# A Talk on Designing an Antibody Against a MerR-Family Regulator

One arginine sits at the heart of this site. It lies on a helix, with more arginines and an aspartate just along the chain, so any binder had to deal with a dense patch of charge. The target was a transcriptional regulator of the MerR family, from Conexibacter; proteins of this family bind DNA. The binder was an antibody Fv, a heavy-chain and a light-chain variable domain.

Target sequence: MSAPTRTRIAALVVPPPAEQLPLDAVARRAGLHPELVRRLVALGALEPIAGTRAAPRFSTETASRLTLMLRLRRDLGLNWAGALLALDLLDRIETLQARLARYEHPTDRGR
Starting binder, heavy-chain then light-chain: VH: DVQLQESGPSLVKPSQTLSLTCSVTGDSSTVDFWSWIRKFPGNRLEYMGYVDSDGIIFYNPSLKSRISITRDTSKNQYYLDLNSVTTEDTATYYCANNSSGYWGQGTLVTVSA VL: DIVLTQSPATLSVTPGNSVSLSCRASQSIRLFLHWYQQKSHESPRLLIKFAFLLESGIPSRFSGSGSGTDFTLSINSVETEDFGMYFCQQKFSQHDTFGGGTKLEIK

Predicted starting complex, target first:
Amino acid sequence: MSAPTRTRIAALVVPPPAEQLPLDAVARRAGLHPELVRRLVALGALEPIAGTRAAPRFSTETASRLTLMLRLRRDLGLNWAGALLALDLLDRIETLQARLARYEHPTDRGR
Amino acid sequence: DVQLQESGPSLVKPSQTLSLTCSVTGDSSTVDFWSWIRKFPGNRLEYMGYVDSDGIIFYNPSLKSRISITRDTSKNQYYLDLNSVTTEDTATYYCANNSSGYWGQGTLVTVSA
Amino acid sequence: DIVLTQSPATLSVTPGNSVSLSCRASQSIRLFLHWYQQKSHESPRLLIKFAFLLESGIPSRFSGSGSGTDFTLSINSVETEDFGMYFCQQKFSQHDTFGGGTKLEIK
Repeated sequence: MSAPTRTRIAALVVPPPAEQLPLDAVARRAGLHPELVRRLVALGALEPIAGTRAAPRFSTETASRLTLMLRLRRDLGLNWAGALLALDLLDRIETLQARLARYEHPTDRGR
Repeated sequence: DVQLQESGPSLVKPSQTLSLTCSVTGDSSTVDFWSWIRKFPGNRLEYMGYVDSDGIIFYNPSLKSRISITRDTSKNQYYLDLNSVTTEDTATYYCANNSSGYWGQGTLVTVSA
Repeated sequence: DIVLTQSPATLSVTPGNSVSLSCRASQSIRLFLHWYQQKSHESPRLLIKFAFLLESGIPSRFSGSGSGTDFTLSINSVETEDFGMYFCQQKFSQHDTFGGGTKLEIK
């Protein structure tokens, strides 16, 4: 029980938890009726981070992800399943681009 | 080819409602999103909002209390209402289909007493 | 709001030369940036989606790159038909915003 224990104690300064939004706040941010948001949660397209089934709570990242899904539906003419897939693929492209930049030249990516 | 044409009054008095119609003609095999965008003097573009084929609506928060976007699918027409206009609402108004990238020719609306 | 800053405001070029146009976002917009061209007396025309995807029918001399906050539209061997205004647009936030534009003109 040496340096690792001391490091864990030093991390007692816990960052504040991420902002949590009720469902109607998510709906307002996205410009959607709350019933559509409830339906998307039931379909697994949005995941609450906390709360109960009757009063789910969401991160601001979840609200942003919903907005991006709406953009993809609008811009590409996709259904909800297609928009979710497209967003997942964009996530993977960004991850691969970041890995490629670190592999070639971490500070000189050619941008 | 899909063609979009904005129509409505070219002059509106302050405090009144600006009402525009977007008429869609031609072969539109994919009708999904109908947006309104405006271009202010000096080339600044502002996205106003949209309605999609599922009836989902989005309004720019800066306009949320004043804007209404509706549709009549039987006439293939889409409508913009902007309430309580001021001279700062003077702009060229466009409708657009997002998936095809087609924009209308635009209509200049001047707000003055 | 997400501010998009385009530079330069005006770019003069001799046909046959290559150019690059910059769009910088006030915060990360990932890959959710799109490029438009607008010629005099015409409606805007979509060139590139999602920073790098060339729209169907757009010549291959156009290309896009970047992610996050720093984006570039490149035109290899500019042709006389390419002169006009170029706008970037972000679709990352709930309300889209546009850059102020870059005018591409003949030198």

Numbering simply ran along each chain as shown, not by an antibody scheme. The structures and the verdicts here were all computed; nobody measured an affinity.

The central arginine was the target's R71. In the starting model, light-chain D96 formed a salt bridge with it, and light-chain K91 paired with the target's D75. Further along, light-chain R30 paired with the target's D91 and E94. Between these charges lay a greasy strip, the target's L68, L72, L76 and L90, covered by light-chain L31, F32, F50 and F92. The heavy chain added F33, resting against the target's R74.

Each candidate was compared with the parent, meaning the best design so far.

## 1. Heavy-chain F33M + D54Y + I57F + S99D

What was modeled here was a set of four heavy-chain changes, and together they appeared to impair predicted binding to the target. In the parent, F33 lay against the target's R74, S99 only grazed R74 and D75, and D54 and I57 had no steady partner. The new side chains could not be placed reliably. Losing the aromatic ring beside R74 may have cost something, but four changes at once leave the blame unassigned. The parent stayed.

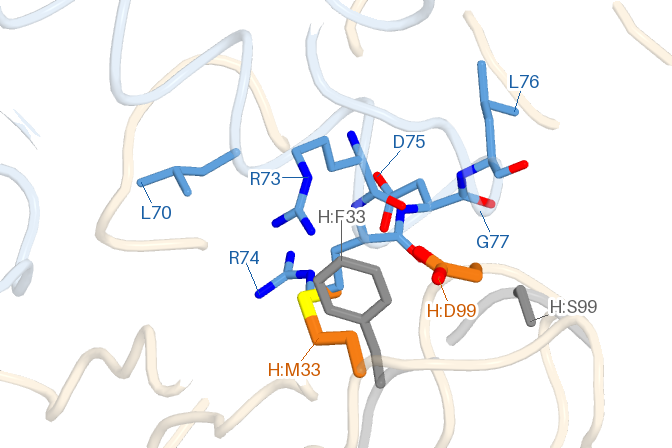
Heavy-chain F33M and S99D laid onto the earlier design's pose, old side chains gray, new ones orange, and target residues including R74 and D75 blue. The close-ups each come from a single predicted structure, whose polar contacts are dashed; the text follows the consensus of the predictions, so the two can differ.

## 2. Light-chain R30W

R30W made predicted binding weaker. R30, in the first light-chain loop, had formed salt bridges with the target's D91 and E94 and lain along E94. Tryptophan is large and aromatic but carries no charge, so it probably could not replace those pairings. Its own position was too uncertain to read contacts from. The parent kept R30.

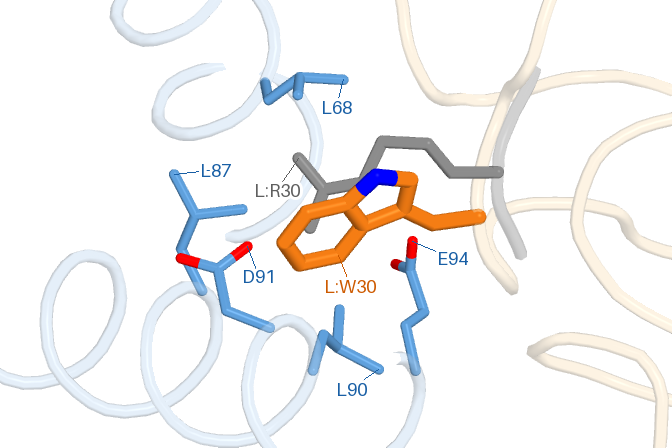
Light-chain R30W laid onto the earlier design's pose, near the target's D91 and E94.

## 3. Light-chain R30K

Relative to the parent, R30K seemed to disfavor predicted complex formation with the target. This is the instructive partner to the tryptophan, because lysine keeps the positive charge that D91 and E94 should welcome. Charge alone, it seems, was not enough, and arginine's larger charged group may have suited the two acids better. The model gave no trustworthy placement for the lysine, so that stays a guess. R30 remained in the parent.

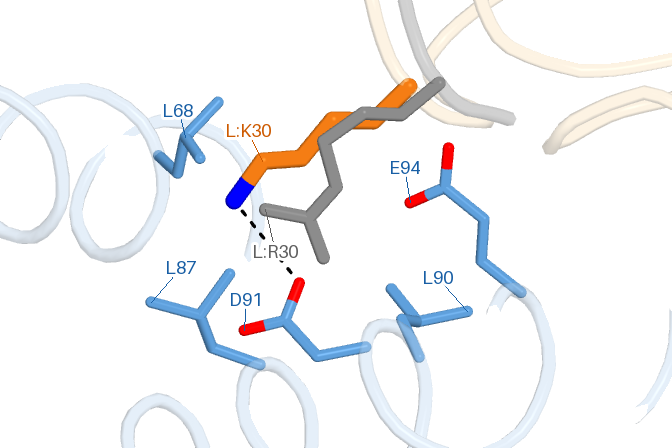
Light-chain R30K near the target's D91 and E94.

## 4. Heavy-chain N98G

What was modeled here was N98G, in the third heavy-chain loop, and it appeared to enhance predicted binding to the target. Neither residue did much directly: asparagine had only brushed the target's D75, and so did glycine. What did change was nearby, where light-chain H34 picked up a hydrogen bond to D75. Glycine's lack of a side chain may have made room for that, though the contacts don't prove it. N98G was carried forward into the parent.

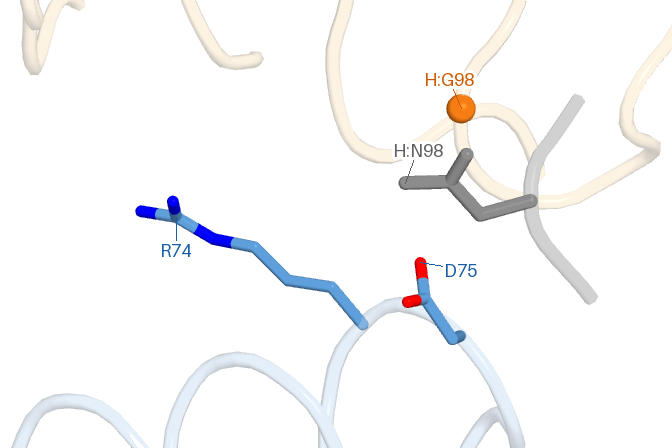
Heavy-chain N98G beside the target's R74 and D75.

## 5. Light-chain F92L

F92L made predicted binding much weaker. F92, in the third light-chain loop, had rested on the target's L68. Leucine is also hydrophobic, so greasiness by itself did not seem to satisfy this spot; the flat aromatic ring may have mattered. The leucine's placement was unreliable, so its contacts could not settle the question. The parent kept F92.

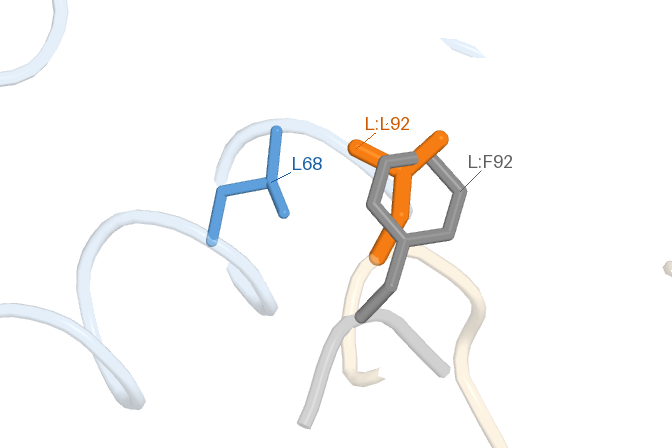
Light-chain F92L at the target's L68.

## 6. Light-chain K49N

Relative to the parent, K49N seemed to disfavor predicted complex formation strongly. K49 is a framework residue, outside the loops, yet its side chain had made a hydrogen bond to the backbone of the target's D75. Asparagine is polar too, but shorter and uncharged, and it may simply have failed to reach. No dependable pose was available to check. K49 stayed.

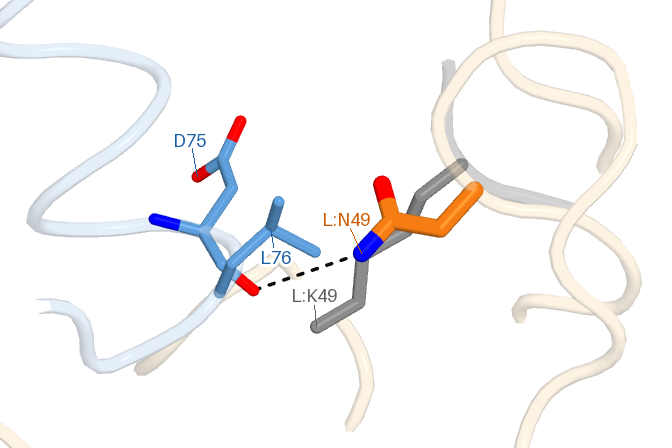
Light-chain K49N near the target's D75 and L76.

## 7. Light-chain L31I

What was modeled here was L31I, in the first light-chain loop, and it appeared to enhance predicted binding to the target. Before and after, the residue lay against the target's L90. Both side chains are hydrophobic and the same size, differing only in where they branch, and the listed contacts do not explain the gain. The parent now carried I31 as well as G98.

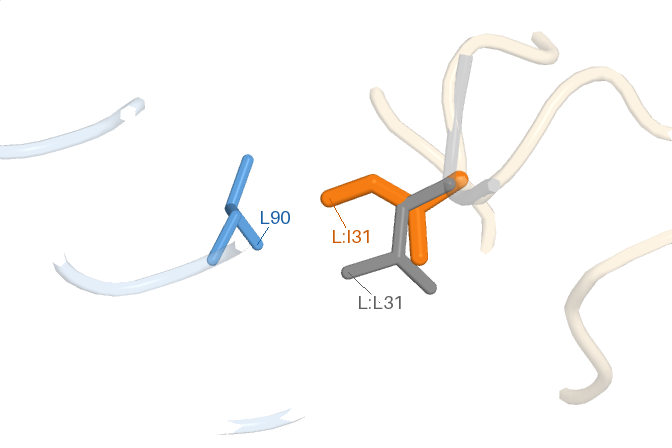
Light-chain L31I against the target's L90.

## 8. Light-chain K91A

K91A made predicted binding stronger, even though it gave up a salt bridge. K91, in the third light-chain loop, had paired with the target's D75, but it also sat close to R71, positive beside positive. Alanine kept the backbone hydrogen bond to R71 and the packing against it, while likely easing that repulsion.

The heavy chain resettled too. F33 gained contact with the target's R73, Y47 a hydrogen bond to R74, and S99 a backbone-to-backbone bond with R74. In exchange, Y50 lost its hydrogen bond to R74, and D52 its salt bridge there. A91 joined the parent.

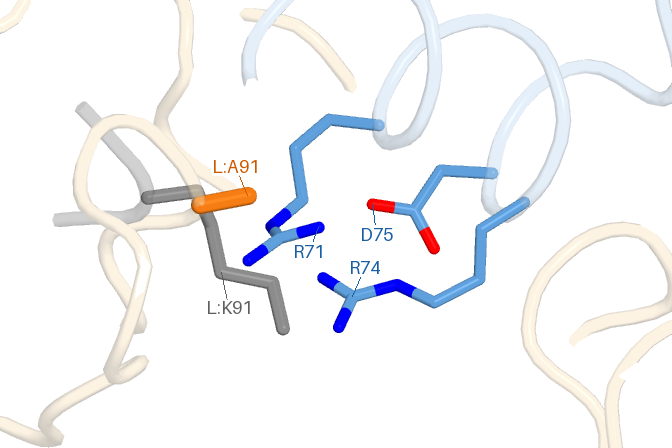
Light-chain K91A near the target's R71, R74 and D75.

## 9. Light-chain Q94L

Relative to the parent, Q94L seemed to leave predicted complex formation about unchanged. The glutamine side chain had bonded to the backbone of the target's R29 and touched A30 and T67. Leucine kept the A30 contact, and the residue's own backbone still bonded to R71. The lost side-chain bond therefore appeared to count for little, or to be offset by leucine's greasier surface. With no gain, the parent kept Q94.

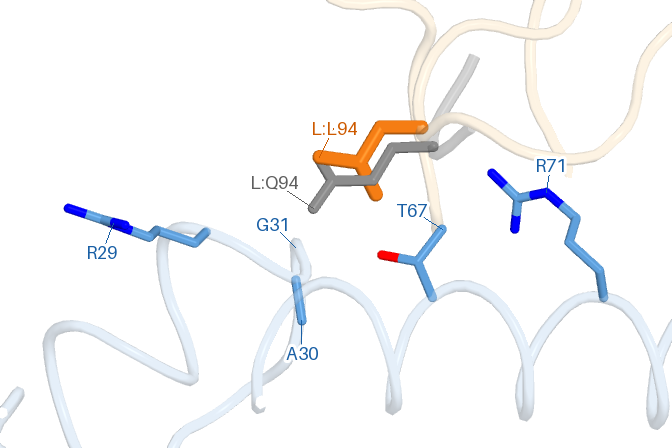
Light-chain Q94L among target residues including R29, A30 and T67.

## 10. Light-chain F50K

What was modeled here was F50K, in the second light-chain loop, and it appeared to impair predicted binding severely. F50 had covered the target's L72 and L76 and touched D75. Lysine did win a salt bridge with D75, but the leucine contacts went, the whole pose shifted, and K49 and A91 lost packing against L76 and R71. A charged side chain is a poor cover for leucines, and one new salt bridge probably did not repay that. F50 stayed.

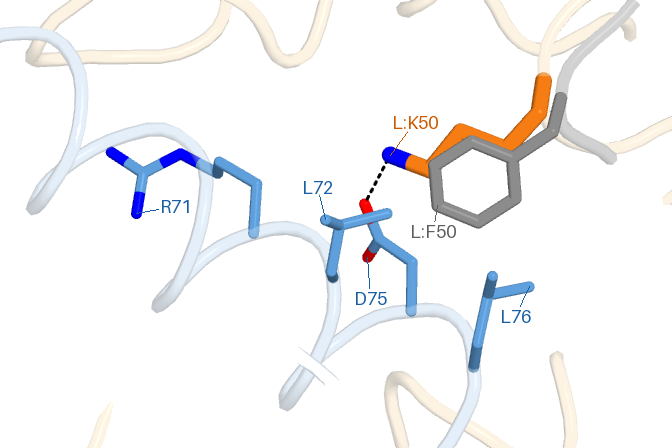
Light-chain F50K near the target's L72, D75 and L76.

## 11. Heavy-chain D52N + D54E + S99T, with light-chain F92Y

This foursome made predicted binding stronger. E54 kept the salt bridge that D54 had made with the target's R73, and added a hydrogen bond to W80. T99 kept the backbone bond with R74, while its side chain bonded to the backbone of R74 and G77 and packed against G77. N52 only skimmed R73, as D52 had. Y92 stayed on L68, keeping an aromatic ring there. K49 lost its packing on L76.

The new heavy-chain contacts may have helped, but nothing here separates the four. All of them entered the parent.

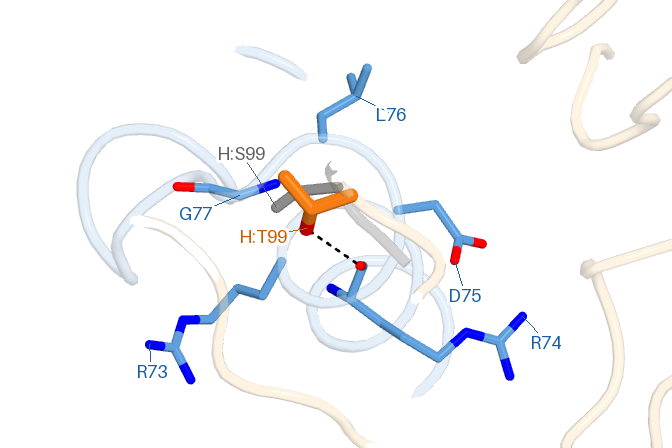
Heavy-chain S99T, one of the four changes, near the target's R74 and G77.

## 12. Light-chain A91N

Relative to the parent, A91N seemed to disfavor predicted complex formation strongly. At the residue itself this looked like a bargain: the backbone bond to R71 and the packing there survived, and a hydrogen bond to D75 appeared. On the heavy chain, though, E54 lost its bond to W80, and T99 lost its contacts with G77. The larger asparagine may have disturbed the fit, but the contacts leave the size of the drop only partly explained. A91 stayed.

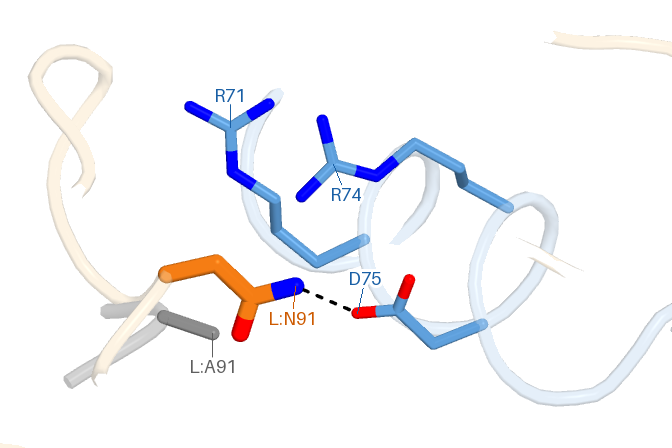
Light-chain A91N near the target's R71, R74 and D75.

## 13. Heavy-chain Y50L

What was modeled here was Y50L, in the second heavy-chain loop, and it appeared to leave predicted binding about unchanged. Y50 had bonded to the target's R71 and rested on R74; leucine, with no hydroxyl, made only a faint contact with R74. T99 also lost its bond to the backbone of G77. Against that, heavy-chain F58 gained packing on G31 and L70, which may have balanced the account. The parent kept Y50.

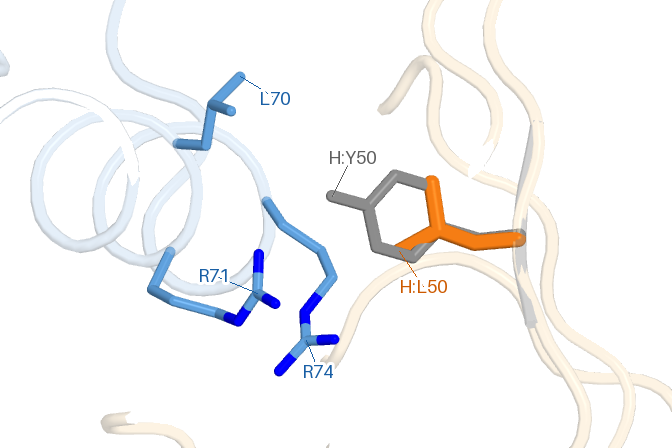
Heavy-chain Y50L near the target's L70, R71 and R74.

## 14. Light-chain D96F

D96F made predicted binding much weaker. D96, in the third light-chain loop, had formed salt bridges with the target's R71 and R74. Phenylalanine still lay against both arginines, but it had no negative charge to offer them, a likely reason for the fall. Heavy-chain Y50, I56 and T99 also lost contacts, with R71, L36 and the backbone of R74 respectively. D96 stayed.

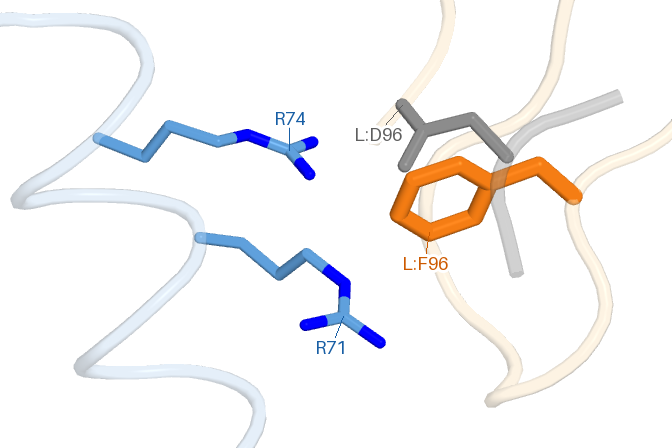
Light-chain D96F beside the target's R71 and R74.

## 15. Light-chain R30H

Relative to the parent, R30H seemed to disfavor predicted complex formation. The salt bridges to D91 and E94 disappeared, leaving a faint touch on E94. Histidine is smaller than arginine and often uncharged, so it was probably a weaker partner for two acids. Heavy-chain Y50 also lost its bond to R71, and light-chain Q94 its packing on T67. R30 stayed once more.

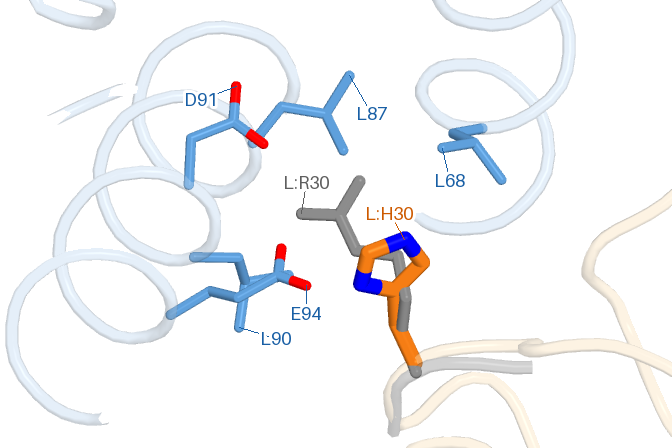
Light-chain R30H near the target's D91 and E94.

## 16. Heavy-chain Y50G + T99N, with light-chain F32L + D96V

What was modeled here was a four-part change, and it appeared to impair predicted binding severely. In the parent, Y50 and D96 engaged R71 and R74, T99 held R74 and G77, and F32 covered L68, L72 and L90. None of the replacements could be placed with confidence. Valine removed the negative charge at position 96, as phenylalanine had, so that may have contributed, but the four were never separated. The parent stood.

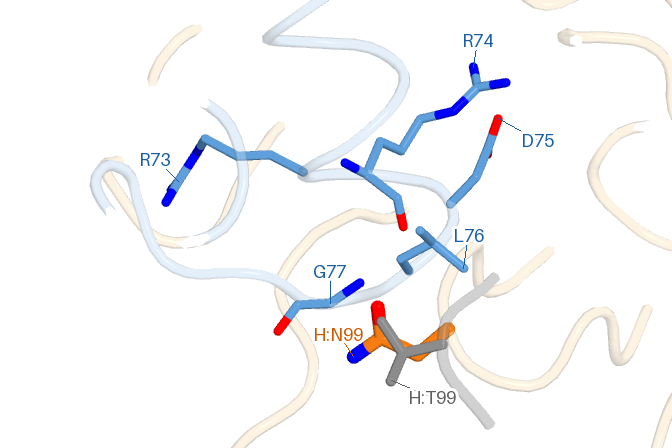
Heavy-chain T99N, one of the four changes, near the target's R74 and G77.

## The design that stood at the end

The overall best was the candidate from round 11. It carried heavy-chain N98G, D52N, D54E and S99T, and light-chain L31I, K91A and F92Y. It was predicted to bind far better than the starting design, with a confidently modeled interface. Whether it truly binds is unknown.

Final binder, heavy-chain then light-chain: VH: DVQLQESGPSLVKPSQTLSLTCSVTGDSSTVDFWSWIRKFPGNRLEYMGYVNSEGIIFYNPSLKSRISITRDTSKNQYYLDLNSVTTEDTATYYCANGTSGYWGQGTLVTVSA VL: DIVLTQSPATLSVTPGNSVSLSCRASQSIRIFLHWYQQKSHESPRLLIKFAFLLESGIPSRFSGSGSGTDFTLSINSVETEDFGMYFCQQAYSQHDTFGGGTKLEIK

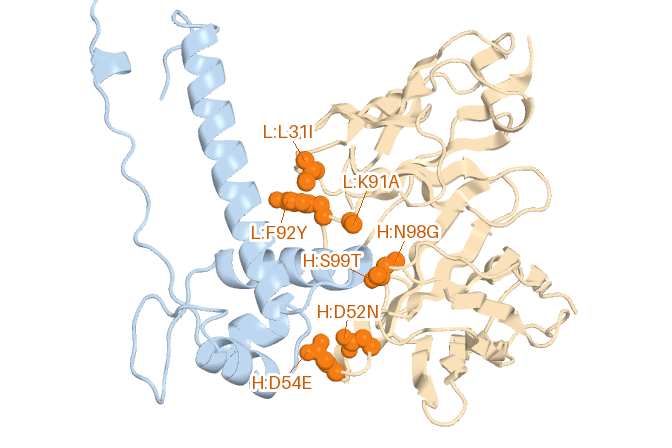
The whole final complex, target pale blue and binder pale orange, with side chains that differ from the start shown as orange spheres.

## What this target wants from a binder

The predictions favored matching charge with care. At light-chain 96 they favored an acid facing the target's R71 and R74. At light-chain 30 they favored arginine itself, facing D91 and E94; lysine, histidine and tryptophan all did worse. At light-chain 91, small alanine was preferred to lysine, which sat near R71, and to asparagine.

Over the leucine strip they favored hydrophobic cover: phenylalanine rather than lysine at light-chain 50, and isoleucine slightly different in shape from leucine at 31. At 92 an aromatic ring looked valuable, since leucine did badly, while tyrosine was accepted within a successful group. Light-chain K49 was worth keeping for its reach to the backbone of D75.

On the heavy chain, glycine at 98 was favored. Glutamate at 54 and threonine at 99 made promising contacts with R73, W80, R74 and G77, though their separate worth was never tested. Heavy-chain 50 and light-chain 94 each tolerated leucine.

The things to avoid, on these predictions, were stripping the acid from 96, burying a charge over the leucines, and trusting one new contact to pay for a disturbed interface.